Q: A histidine sits beside a tyrosine in a short turn between helices of the target, a Panpulmonata homolog of mesencephalic astrocyte-derived neurotrophic factor.

The target reads: MTFCLITKKEKNERDCEVCIGTIKKFKKEISDELYDNTEKLEAVFRKFCKKFPNGGKENRFCYYVGGTEDAATGILSNVIKPLSYHLPANKICEKLKAMDAQICELRHDVKPDYTKLNKMKVGELKKILSNWGEDSACKGCAEKSDFIKKIRE

The starting minibinder reads: SSSSADRELRRLIREIMEYLDEEEREEYQRAIRKMRARGISSERIARILARFLKFLNEDEYEEEDEEEEN

Backbone model:
């Protein structure tokens, strides 16, 4: 009996999670009138993208959709157009996935199992802090226990 | 004339809701209510919703029919 272990091919509820979350945040920050002016909507979206830490997941999302200064030109309309039609974030992200699969492969790091932090390598613990933007918060960290203590805070 | 726009708007709303789950439906209904509260006409709202549907079906766009070579 061959067990085809695409076992975790169950529908991944995390699909497009960074895309969906980022677009939802944007929608919460803008006024209703902004949807009526795509040029202003685009400008505000680019400004919104500047708020995210460089290298973070939302910064990468913004890069993939053309929302950063160093991104490909001419592709941001794939976000701005559906926003102006008031599409829900999920529907926008489905179309963005078809354009560039990398957009929907972005996921926030899985929350660590806090009961198992002591079994993780220091490099993995550093990644958790880096993904939270807390690199500088652990400036005095020298031992594994220092990193674990900071993560639990 | 406005009756015709109202009928078209209701038709578009029903069609769009078939694409949406429960949370998305509530979100979109709020967006429509907000547009109405700002004084946007049924005709203008219907045009937005028509663009919504066209965007979802963009790959079925007639202009991409150039490969028929016939």
């Amino acid at each position: 009996m061959t067990f085809c272990l695409i076992t975790k091919k169950e529908k991944n509820e995390r699909d497009c999670e960074v895309c969906i979350g980022t677009i939802k945040k944007f929608k919460k920050e803008i006024s209703d009138e902004l949807y009526d002016n795509t040029e202003k909507l685009e400008a505000v979206f680019r400004k919104f993208c500047k708020k995210f830490p460089n290298g973070g997941k939302e910064n990468r999302f913004c890069y993939y959709v053309g929302g950063t200064e160093d991104a490909a030109t001419g592709i941001l309309s794939n976000v701005i157009k559906p926003l102006s039609y008031h599409l829900p974030a999920n529907k926008i992200c489905e179309k963005l996935k078809a354009m560039d699969a990398q957009i929907c492969e972005l996921r926030h790091d899985v929350k660590p199992d806090y009961t198992k932090l002591n079994k993780m390598k220091v490099g993995e613990l550093k990644k958790i802090l880096s993904n939270w933007g807390e690199d500088s918060a652990c400036k005095g960290c020298a031992e594994k226990s220092d990193f674990i203590k900071k993560i639990r805070e | 004339s406005s009756s015709s726009a109202d009928r078209e708007l209701r038709r578009l709303i029903r069609e769009i809701m078939e694409y949406l789950d429960e949370e998305e439906r509530e979100e979109y209904q709020r967006a429509i209510r907000k547009m109405r509260a700002r004084g946007i006409s049924s005709e203008r709202i219907a045009r937005i919703l028509a663009r919504f549907l066209k965007f979802l079906n963009e790959d079925e766009y007639e202009e991409e029919d150039e490969e028929e070579e016939n």

How are substitutions in the binder judged?

A: Each design is compared with the parent, the best so far. All structures and effects on binding are computed, not measured.

Q: What do Glu23 to Arg, Glu24 to Gln and Glu27 to Trp do?

A: They are predicted to impair binding severely. No reliable pose emerges. The parent's helix 2 pairs Glu24 with target Lys91 and Glu27 with target Lys27, and neither replacement can form a salt bridge.

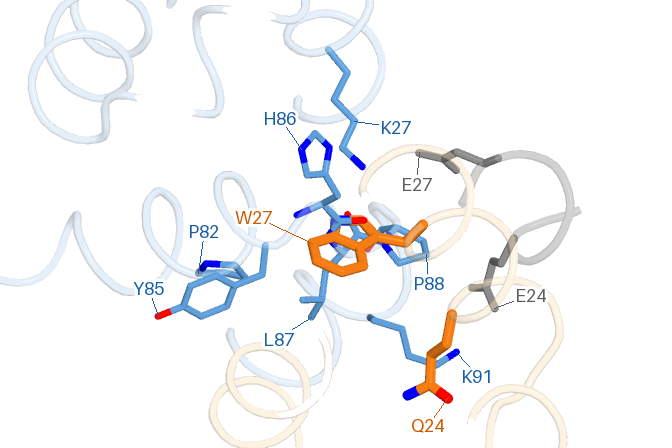
Glu24 to Gln and Glu27 to Trp on the parent's pose near target Lys27 and Lys91, with old side chains gray, new ones orange and the target blue. These views use one predicted model apiece and draw its polar contacts as dashes; the text follows the consensus of the predictions, so the two can differ.

Q: Lys34 to Ile, Met35 to Thr, Ile48 to Arg and Phe52 to Met?

A: Binding is predicted to be greatly impaired. The placement becomes uncertain. Lys34 can no longer pair with target Asp32, and the other three substitutions alter nonpolar packing along target Tyr85 to Pro88.

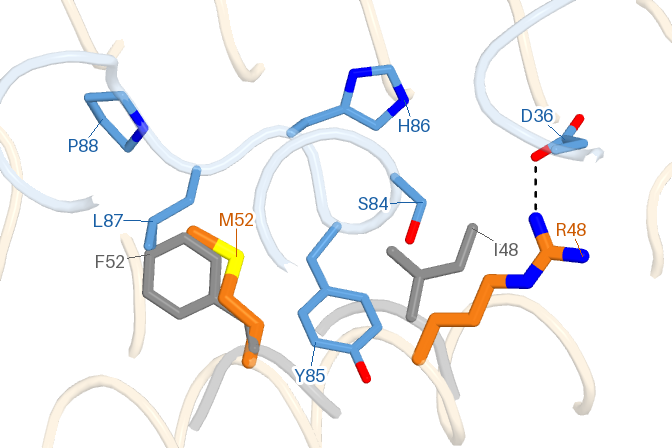
Phe52 to Met and Ile48 to Arg beside target Tyr85 to Pro88.

Q: Glu27 to Gln, Arg38 to Asp, Arg51 to Glu and Phe52 to Tyr?

A: This design is predicted to impair binding sharply. It has no dependable pose. Arg38, on helix 2, pairs with target Asp36 in the parent, so an aspartate there may be repelled.

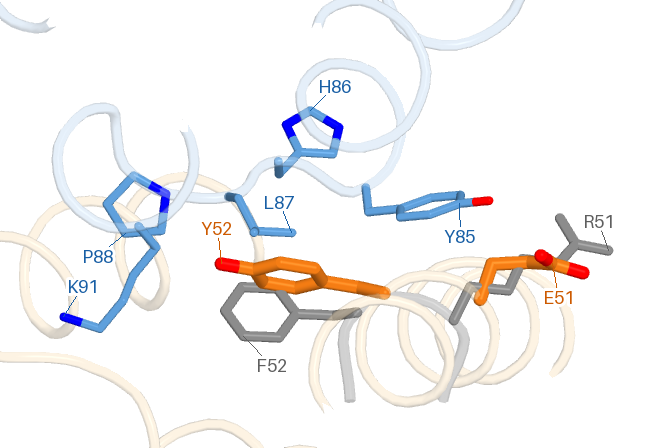
Phe52 to Tyr and Arg51 to Glu on the parent's pose, near target Tyr85 and Leu87.

Q: Glu23 to Phe, Glu24 to Gln and Ala31 to Val?

A: These are predicted to improve binding, making this the parent. Gln24 trades the salt bridge to target Lys91 for a hydrogen bond to target Asn90. Val31 offers target His86 more nonpolar surface than alanine, while Phe23 makes no lasting contact. Binder Leu56 gains packing and Glu27 loses its salt bridge, so the source of the gain is unclear.

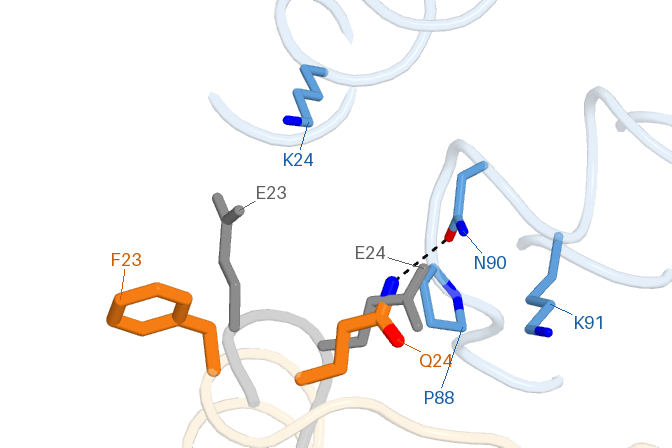
Glu24 to Gln and Glu23 to Phe near target Lys24, Asn90 and Lys91.

Q: Ile48 to Leu, Phe52 to Tyr, Asn57 to Glu and Glu64 to Met?

A: The prediction is badly impaired binding. Docking is unresolved. The parent's Asn57 and Glu64 have no stable contacts, which casts suspicion on Ile48 and Phe52, both resting on target Tyr85 from helix 3.

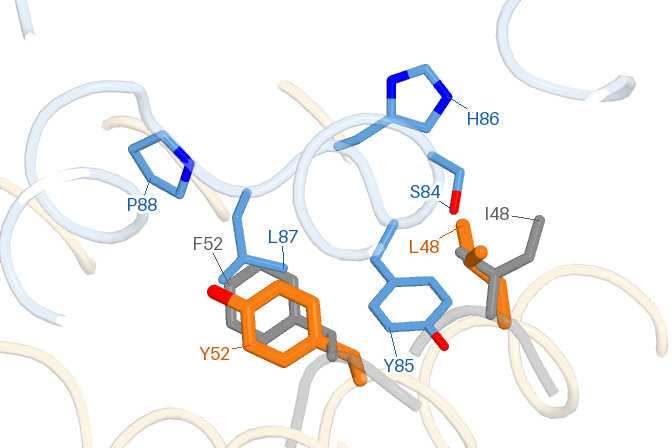
Phe52 to Tyr and Ile48 to Leu beside target Tyr85 and His86.

Q: Tyr19 to His, Gln24 to Tyr, Tyr28 to His and Lys34 to Pro?

A: Together they are predicted to impair binding heavily. No convincing complex forms. Proline cannot keep Lys34's salt bridge to target Asp32 and may distort helix 2.

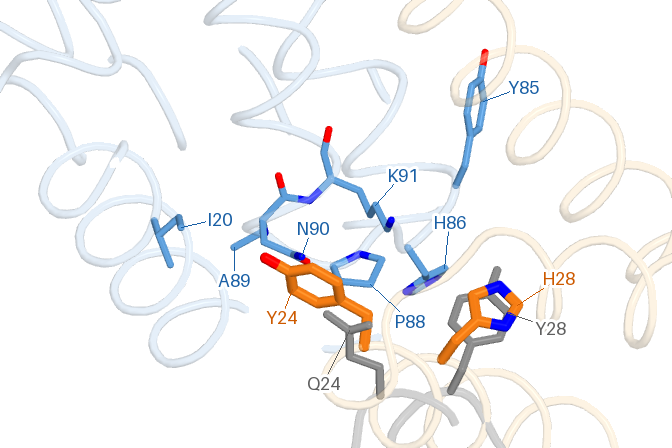
Gln24 to Tyr and Tyr28 to His on the parent's pose, near target His86 and Asn90.

Q: Asp21 to Glu, Val31 to Gly, Arg38 to Lys and Phe52 to Leu?

A: Predicted binding is much impaired. The pose is uncertain. Glycine removes the side chain that meets target His86, and leucine lacks the broad ring that Phe52 lays across target Tyr85 to Pro88.

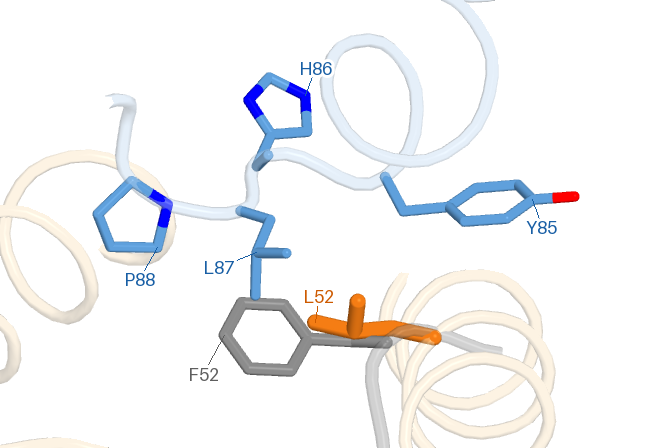
Phe52 to Leu beside target Tyr85 to Pro88.

Q: Tyr19 to Arg, Tyr28 to Trp and Leu56 to Trp?

A: They are predicted to impair binding severely. No trustworthy pose remains. Tryptophan may be too bulky where Leu56 fits against target Leu87 and Lys91, and Arg19 could bring positive charge near that lysine.

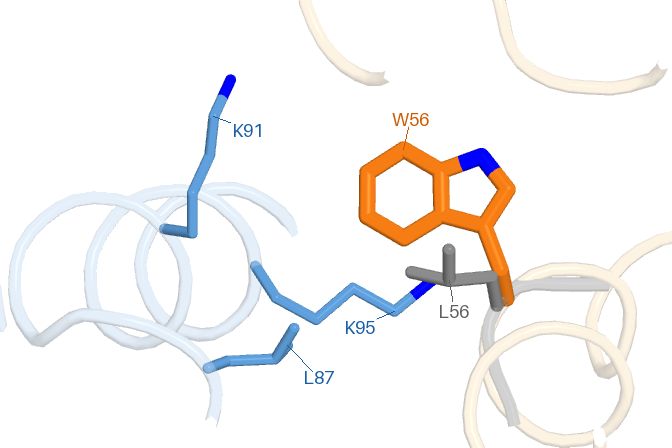
Leu56 to Trp near target Leu87, Lys91 and Lys95.

Q: Leu56 to Gly, Glu58 to Gln and Glu62 to Thr?

A: This set is predicted to impair binding. Gly56 gives up packing on target Leu87 and Lys91 and only grazes target Lys95. Gln58 keeps its backbone hydrogen bond and position 62 stays clear of the target, so the missing leucine is the likeliest cause.

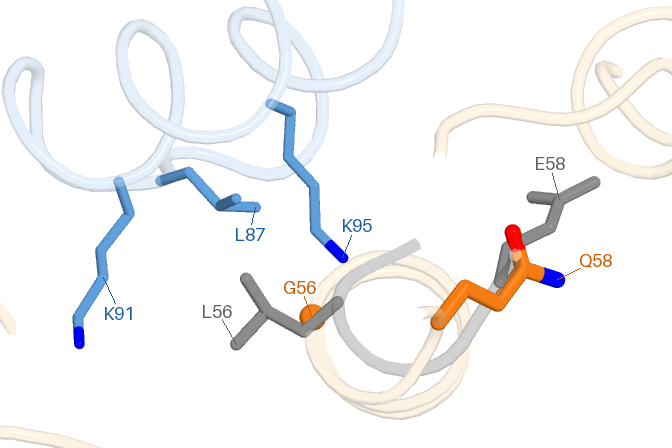
Leu56 to Gly and Glu58 to Gln near target Leu87, Lys91 and Lys95.

Q: Tyr28 to Trp, Arg38 to Tyr and Phe52 to Tyr?

A: A large impairment of binding is predicted. The binder finds no settled position. Tyr38 cannot form a salt bridge with target Asp36, and both rings beside target His86 grow.

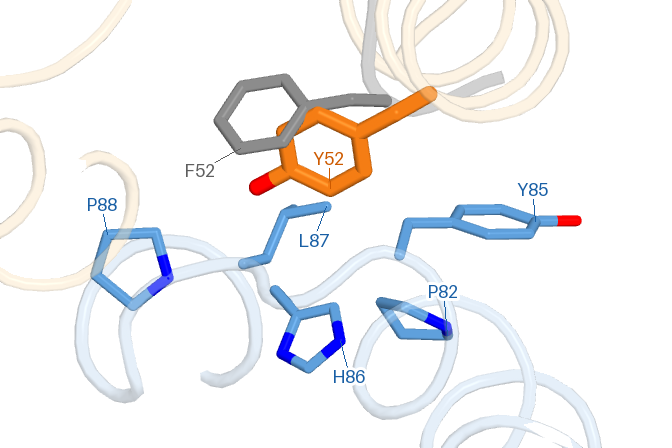
Phe52 to Tyr on the parent's pose, beside target Tyr85 to Pro88.

Q: Lys34 to Arg, Arg38 to Lys and Asn57 to Glu?

A: These too are predicted to impair binding greatly. The pose is unreliable although both positive charges facing target Asp32 and Asp36 remain. Arg38's broad guanidinium group may matter, though Glu57 could also be responsible.

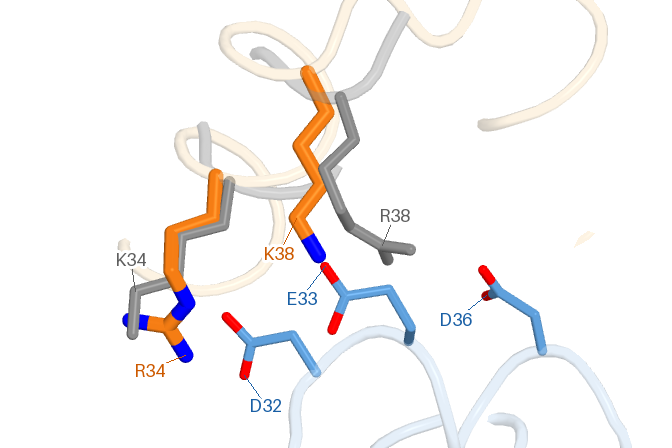
Arg38 to Lys and Lys34 to Arg on the parent's pose, near target Asp32, Glu33 and Asp36.

Q: Phe52 to Tyr, Glu58 to Lys and Glu62 to Asp?

A: Binding is predicted to be strongly impaired. No clear pose results. Tyr52 adds a hydroxyl at a closely packed spot, and Lys58 puts positive charge where the parent's backbone hydrogen-bonds to target Lys95.

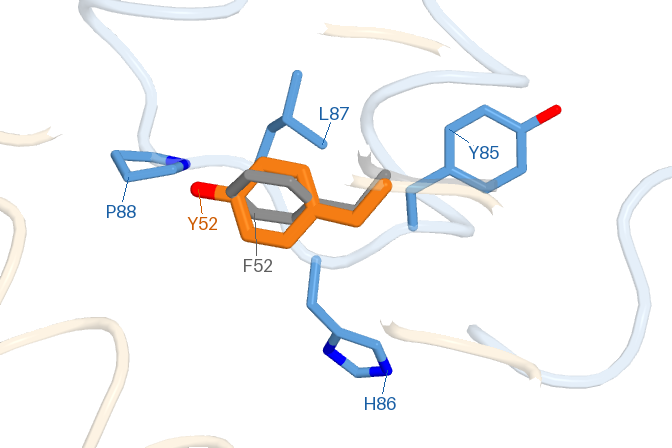
Phe52 to Tyr beside target Tyr85 to Pro88.

Q: Gln24 to Glu, Tyr28 to Val, Leu56 to Val and Asp59 to Leu?

A: This design is predicted to improve binding and becomes the parent. The pose shifts, and binder Glu24 and Glu27 regain their salt bridges. Leu59 lies against target Lys91, Glu94 and Lys95, whose long side chains offer nonpolar surface that Asp59 leaves unused. Val56 still meets target Lys91. These contacts apparently outweigh losing Tyr28's hydrogen bond to the target Tyr85 backbone.

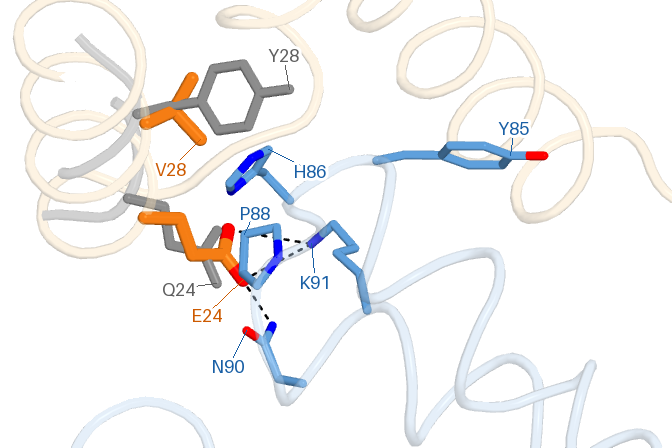
Gln24 to Glu and Tyr28 to Val near target Tyr85, Pro88 and Lys91.

Q: Lys34 to Arg, Phe52 to Gln and Glu64 to Gly?

A: Predicted binding is essentially unchanged, so the parent stays. Arg34 pairs with target Asp32, which Lys34 only brushes. Gln52 hydrogen-bonds to the backbone of target Tyr85 and His86, perhaps compensating for the lost ring. Position 64 remains outside the interface.

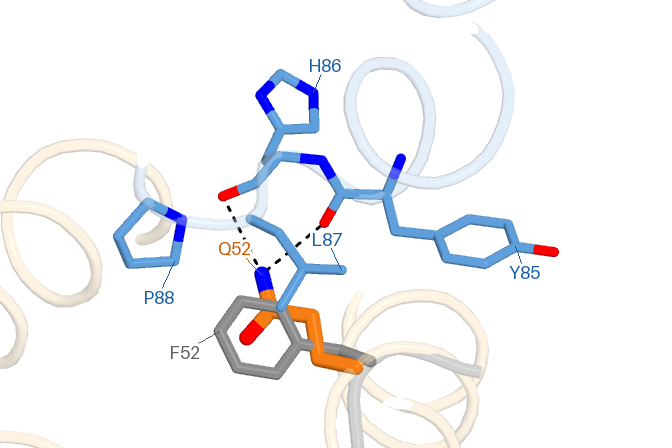
Phe52 to Gln beside target Tyr85 and His86.

Q: Glu24 to Asp, Val28 to Tyr, Lys34 to Glu and Leu59 to Thr?

A: They are predicted to impair binding sharply. The pose moves, and Tyr28 recovers its hydrogen bond. However, the shorter Asp24 loses the salt bridge to target Lys91, Glu34 sits near the like-charged target Asp32, and Thr59 keeps almost none of leucine's packing.

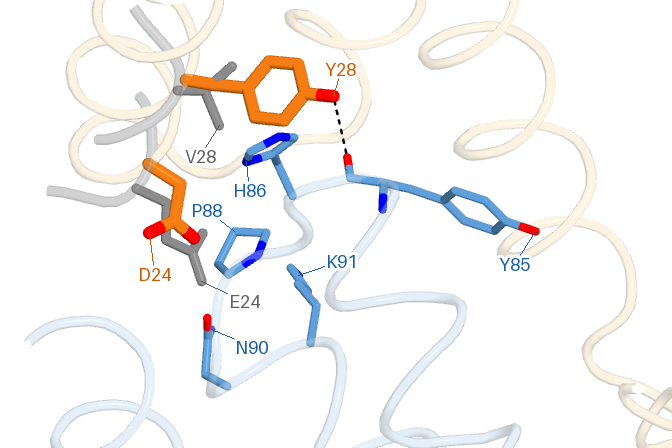
Glu24 to Asp and Val28 to Tyr near target Tyr85 and Lys91.

Q: Val28 to Ile, Lys34 to His, Met35 to Leu and Phe52 to Tyr?

A: The prediction is severely impaired binding. Ile28 and His34 hardly reach the target, and Leu35 loses methionine's contact with target His86. Tyr52 hydrogen-bonds to that histidine's backbone, but the pose shifts and binder Tyr19 and Glu24 lose their bonds to target Lys91.

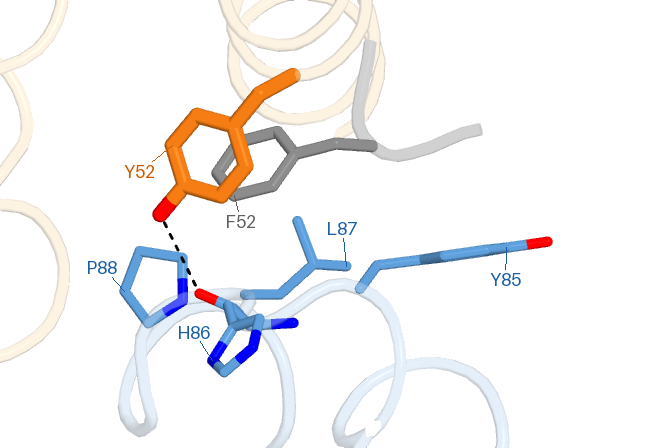
Phe52 to Tyr beside target His86 and Leu87.

Q: Which design is best overall?

A: The one carrying Phe23, Val28, Val31, Val56 and Leu59, with Glu24 restored. It is predicted to bind far better than the start, with a confidently modelled interface.

Its sequence is: SSSSADRELRRLIREIMEYLDEFEREEVQRVIRKMRARGISSERIARILARFLKFVNELEYEEEDEEEEN

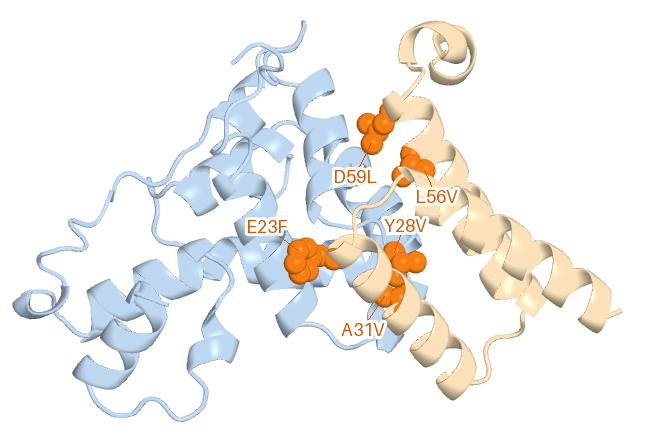
The final complex, with the target pale blue, the binder pale orange and changed side chains as orange spheres.

Q: What does this target want from a binder?

A: The predictions favor nonpolar cover over target Tyr85 to Pro88, from binder Val31, Met35, Ile48 and Phe52, with Gln52 tolerated in one combination. They favor Phe55, Val56 and Leu59 against the target's Lys91 to Lys95 stretch. Around this core, binder Glu24 and Glu27 suit the target's lysines, and Arg38 suits its acidic patch.

They disfavor tyrosine at binder position 52, replacing Arg38, an acid or proline at 34, and glycine or tryptophan at 56. No substitution appears alone, so each preference is an inference.